# Minibinder substitutions against photoactive yellow protein

The target is photoactive yellow protein from Actinomycetes.

Target sequence: MKSDEKSSTAWPDDPHDWPTFSDAALLQWLDGHEIRDTDLLDFGVITIRSDDRVIGYNRYESGRAGIRAERVLGRDLFVDVAPCLNNFMVAERYRTDGDLDEELDYVFTFRMRPTPVRLRLLAAAGGHRRYLAIRPR

Starting binder sequence: PTEEERKTVRGYFLDMQKNTVPFLAKKGRPPLEALLNVVNIWKNFLKHYGITADDLKDELEELKEKIKEEGYDDAEEVVKEVYEELKKVLQ

All structures and binding effects described here are computed predictions, not measurements.

## Design 1: Phe23Gly

Problem: In helix 1 of the starting binder, Phe23 rests against the target's Arg93. What happens when glycine replaces it?

Solution: Predicted affinity is about the same, and the start remains the running best. Gly23 loses the Arg93 contact and only grazes target Phe88, which suggests that the ring contributes little in this setting.

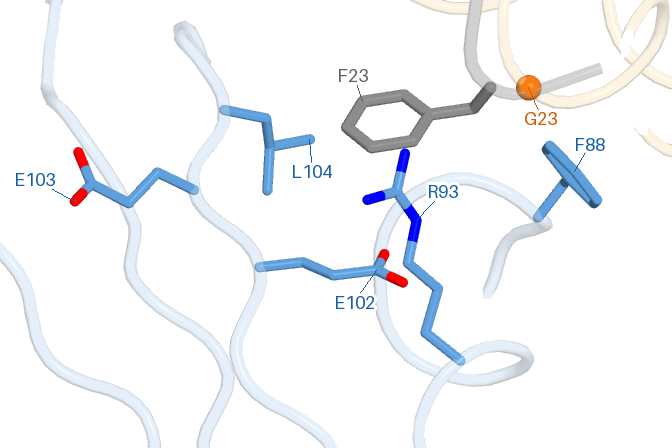
Phe23Gly, with the old side chain in gray, the new residue in orange and target residues, including Phe88 and Arg93, in blue. Here and below, any dashes link polar atoms that lie close in one sampled model; a bond that most other predictions lack is treated as absent in the text.

## Design 2: Asn44Asp

Problem: Asn44, in binder helix 2, just brushes the target's Met112. Does a negatively charged aspartate make a difference?

Solution: Predicted binding hardly changes, so the substitution is dropped. Asp44 meets Met112 just as lightly, and binder Phe23 gains a contact with target Glu92. Position 44 is probably too peripheral for the charge to matter.

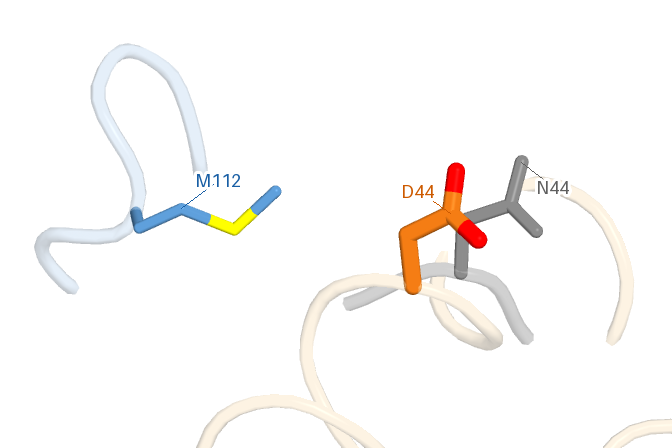
Asn44Asp beside target Met112.

## Design 3: Tyr12Asp

Problem: Tyr12, in binder helix 1, lies against the target's Val107, Pro114 and Pro116. How does aspartate fare there?

Solution: Predicted affinity decreases sharply, and Tyr12 stays. The variant cannot be placed reliably on the target. A likely cause is that a short, charged side chain cannot cover this nonpolar patch as an aromatic ring does.

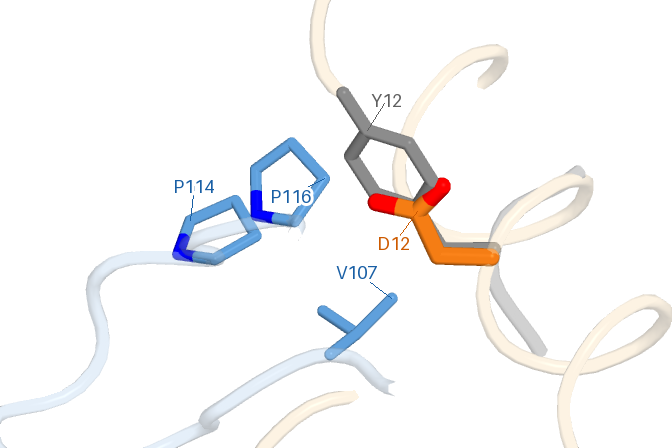
Tyr12Asp laid onto the earlier design's pose, with target Val107, Pro114 and Pro116.

## Design 4: Asn37Arg

Problem: From binder helix 2, Asn37 makes glancing contact with the target's Asn87 and Phe88. What does a longer, positive arginine do?

Solution: The design is predicted to bind about as well as the running best and is not kept. Arg37 forms a hydrogen bond to the backbone of target Asn86, but the cost of ordering a flexible side chain may cancel the benefit.

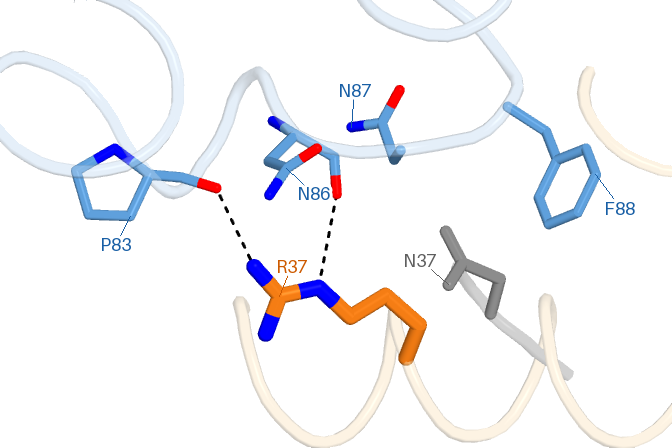
Asn37Arg with target Pro83, Asn86, Asn87 and Phe88.

## Design 5: Tyr12Val

Problem: Binder Tyr12, which covers target Val107, Pro114 and Pro116, now becomes a small, nonpolar valine. What follows?

Solution: This is a far poorer predicted binder, and the start remains the running best. Its position on the target is uncertain. Since valine and aspartate both fare badly, the patch seems to need the reach and breadth of a ring as well as nonpolar character.

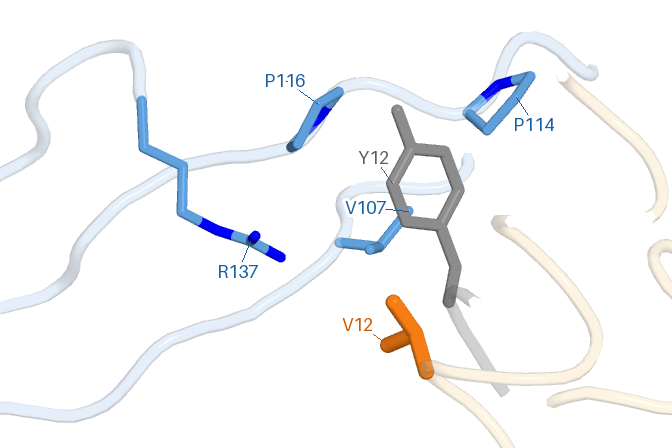
Tyr12Val with target Val107, Pro114, Pro116 and Arg137.

## Design 6: Asn44Met

Problem: Binder Asn44 sits at the edge of target Met112. What is the effect of a hydrophobic methionine here?

Solution: Predicted affinity holds roughly steady, and Asn44 is retained. Met44 still only skims Met112. As with aspartate, the side chain appears too little engaged for its chemistry to count.

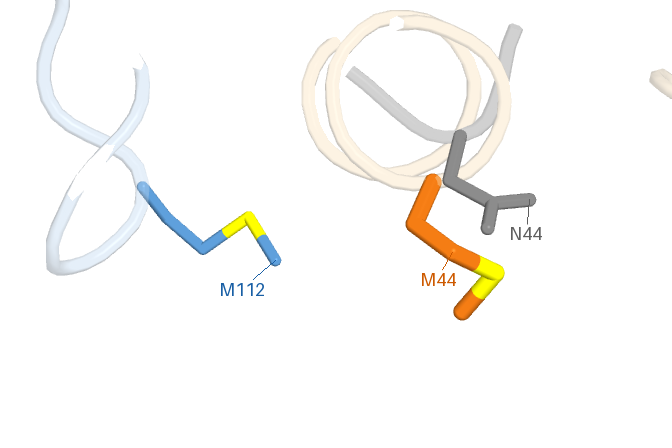
Asn44Met beside target Met112.

## Design 7: Lys27His

Problem: Lys27, in binder helix 1, has no lasting contact with the target. How does histidine compare?

Solution: Predicted affinity increases greatly, and this design becomes the running best. His27 lies against target Phe88 and Arg93 and hydrogen bonds to Glu102. Binder Asp15 and Lys26 gain salt bridges to target Arg137 and Glu102, respectively, and binder Phe23 reaches target Met89, while binder Ile41 loses target Asn87. A compact ring that can both pack and hydrogen bond probably suits this mixed aromatic and charged site, and may help seat the whole helix.

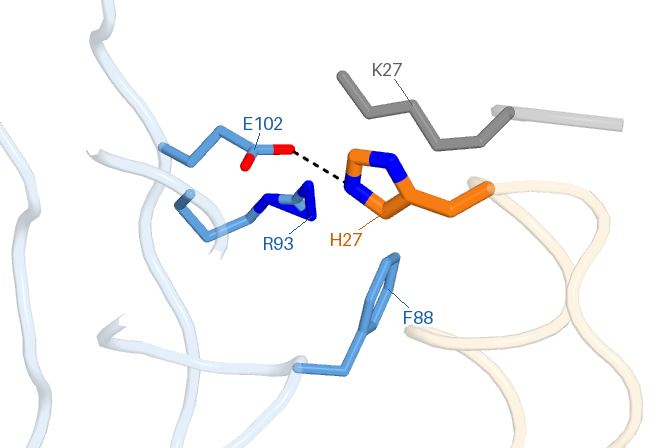
Lys27His with target Phe88, Arg93 and Glu102.

## Design 8: Phe23Ile

Problem: With His27 in place, binder Phe23 touches the target's Phe88, Met89, Arg93, Glu102 and Leu104. What does isoleucine do there?

Solution: The design is predicted to bind worse, so Phe23 stays. Ile23 keeps Phe88, Met89 and Leu104 but misses Arg93 and Glu102. Binder Asn19 gains a hydrogen bond to the backbone of target Asp105, while binder Asp15 loses its salt bridge to target Arg137. Glycine is tolerated in the starting binder, so the ring seems to matter only once it is more fully engaged alongside His27.

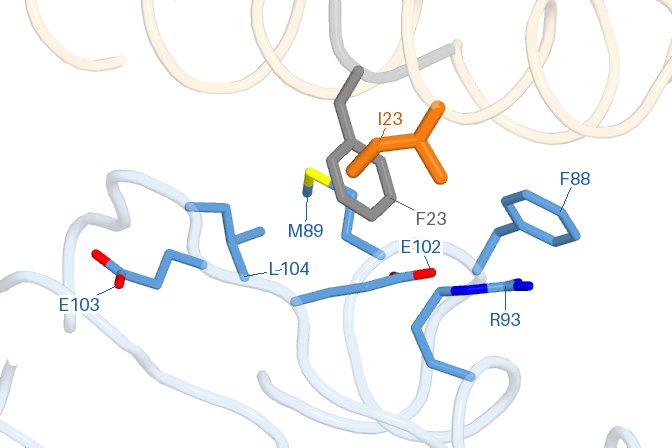
Phe23Ile with target residues including Phe88, Met89, Arg93, Glu102 and Leu104.

## Design 9: Val38Asn

Problem: Val38, in binder helix 2, makes no consistent contact with the target. Does a polar asparagine change anything?

Solution: The result is a better predicted binder and the new running best. Asn38 only grazes target Met89, and binder Asp15 gains a contact with target Val107. These small changes do not clearly explain the gain, which may be indirect.

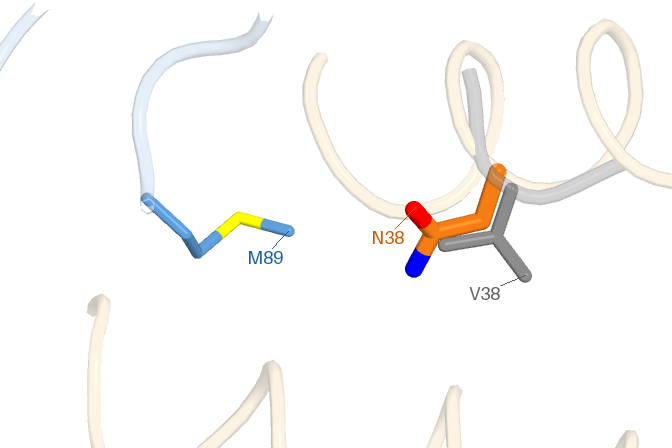
Val38Asn near target Met89.

## Design 10: Ala34Thr

Problem: Ala34, in binder helix 2, lightly touches the target's Met89. What comes of the larger threonine?

Solution: There is little change in predicted affinity, and Ala34 stays. Thr34 sits more firmly against Met89, but the added contact may be too small to count, or offset by threonine's lower preference for helices.

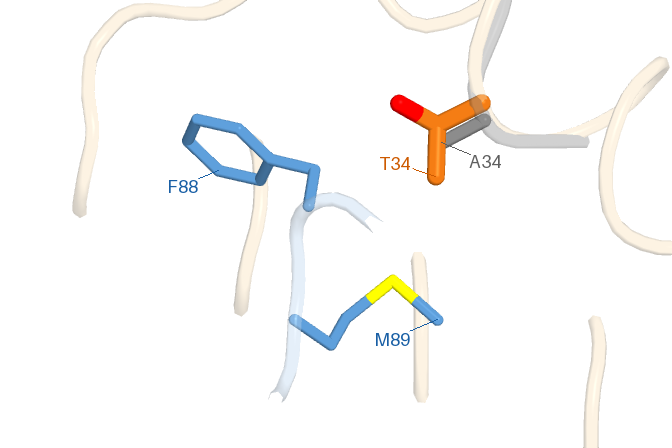
Ala34Thr with target Phe88 and Met89.

## Design 11: His27Arg

Problem: Binder His27 contacts target Phe88 and Arg93 and hydrogen bonds to Glu102. How does arginine fare among these neighbors?

Solution: It is predicted to bind far worse, so His27 is kept. Arg27 still touches Phe88 and forms a salt bridge with Glu102, but it brings positive charge close to Arg93. Binder Phe23 and Lys26 both lose their contacts with Glu102. Arginine probably incurs repulsion while merely taking over the salt bridge from Lys26.

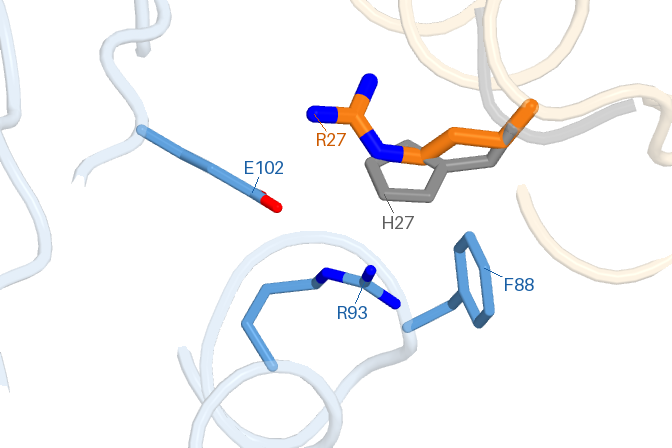
His27Arg with target Phe88, Arg93 and Glu102.

## Design 12: Asn38Met

Problem: Binder Asn38 is in faint contact with target Met89. What happens when it becomes a longer, nonpolar methionine?

Solution: Predicted affinity decreases steeply, and Asn38 remains. Met38 touches Met89 just as faintly. Binder Phe45 gains target Thr109, while binder Asp15 and Asn19 lose target Val107 and Asp105, respectively. Asparagine outdoes both valine and methionine, so a small polar residue may help the helices sit well, though the local contacts do not show why.

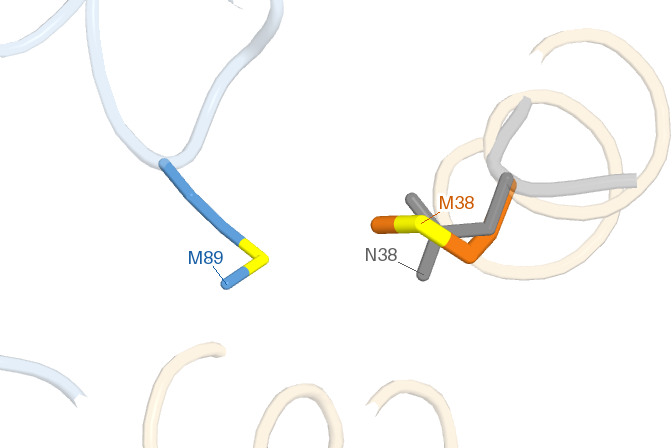
Asn38Met near target Met89.

## Design 13: Met16Tyr

Problem: Met16, in binder helix 1, nestles against the target's Tyr106 and Val107. What does an aromatic tyrosine do in its place?

Solution: The design is a much poorer predicted binder and is set aside. No dependable bound arrangement emerges. Flexible methionine plausibly fits a space that cannot take a rigid, bulky ring.

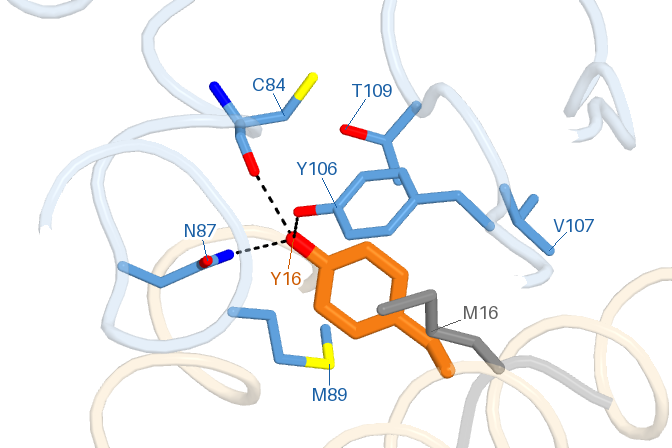
Met16Tyr with target residues including Met89, Tyr106 and Val107.

## Design 14: Trp42Thr

Problem: Trp42, in binder helix 2, lies across the target's Val107 and Thr109. How does the binder respond to threonine?

Solution: A large decrease in predicted affinity leaves the running best unchanged. Thr42 makes no stable target contact, and the binder shifts. Its Asn19 reaches target Met89, while its Asn37 and Asn38 hydrogen bond to the target's Asn86 backbone and Asn87, respectively. However, binder Asp15 and Met16 lose target Val107, and the salt bridge to target Arg137 breaks. The large indole ring likely anchors the binder in a way the new contacts cannot replace.

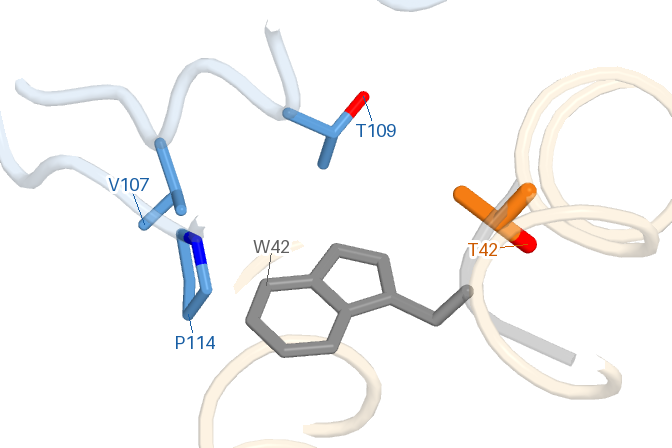
Trp42Thr with target Val107, Thr109 and Pro114.

## Design 15: Phe45Val

Problem: Phe45, in binder helix 2, rests on the target's Met112, Arg113 and Pro114. What is the effect of the smaller valine?

Solution: This design is predicted to bind better and becomes the running best. Val45 contacts target Thr109, Met112 and Pro114. Binder Val9 and Trp42 now reach Pro114 too, and binder Asn44 closes on Met112. Less bulk probably lets this target loop settle against the neighboring binder residues.

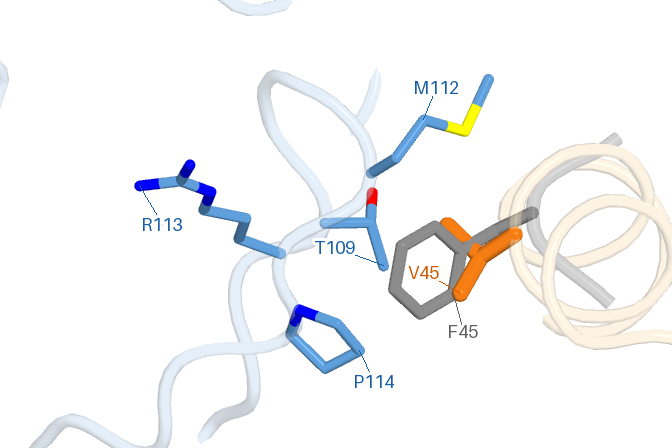
Phe45Val with target Thr109, Met112, Arg113 and Pro114.

## Design 16: His48Tyr

Problem: His48, in binder helix 2, leans on the target's Met112. Does tyrosine alter the picture?

Solution: Predicted affinity is essentially unchanged, so His48 stays. Tyr48 keeps the Met112 contact, while binder Leu24 and Asn44 lose target Met89 and Met112, respectively. Either ring appears adequate here.

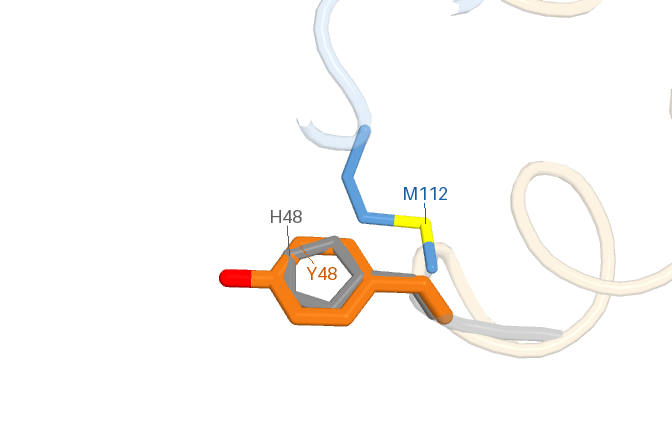
His48Tyr beside target Met112.

## Lys27His+Val38Asn+Phe45Val

The best design overall is design 15, which carries Lys27His+Val38Asn+Phe45Val. It is predicted to bind far better than the start, and its interface is modelled with confidence.

Final binder sequence: PTEEERKTVRGYFLDMQKNTVPFLAKHGRPPLEALLNNVNIWKNVLKHYGITADDLKDELEELKEKIKEEGYDDAEEVVKEVYEELKKVLQ

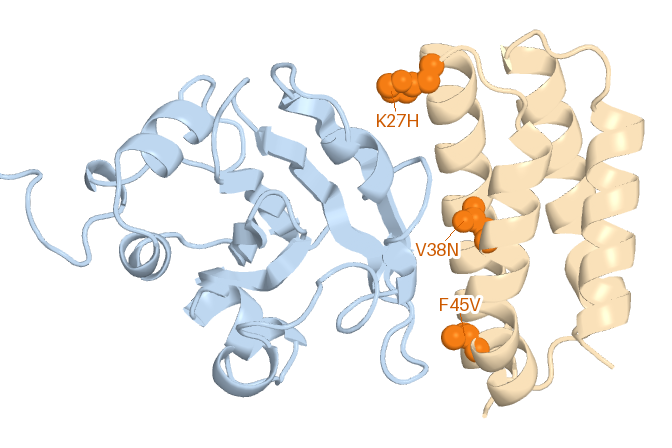
The final complex, with the target in pale blue, the binder in pale orange and the side chains that differ from the start as orange spheres.

## What this target wants from a binder

The predictions favor broad nonpolar cover for the target surface around Val107 and Pro114. On the binder, that means large aromatics at Tyr12 and Trp42, a flexible Met16, and a compact valine rather than phenylalanine at position 45.

Near target Phe88, Arg93 and Glu102, they favor a binder histidine at position 27 that both packs and hydrogen bonds, accompanied by the Phe23 ring and a salt bridge from Lys26. At binder position 38, small, polar asparagine is preferred, for reasons that remain unclear.

The changes to avoid in the binder, by these predictions, are shrinking Tyr12 or Trp42, putting tyrosine at 16 or methionine at 38, placing arginine at 27 beside target Arg93, and trading Phe23 for isoleucine once His27 is present. The substitutions tried at binder positions 34, 37, 44 and 48 leave predicted affinity about the same, even when they add a contact.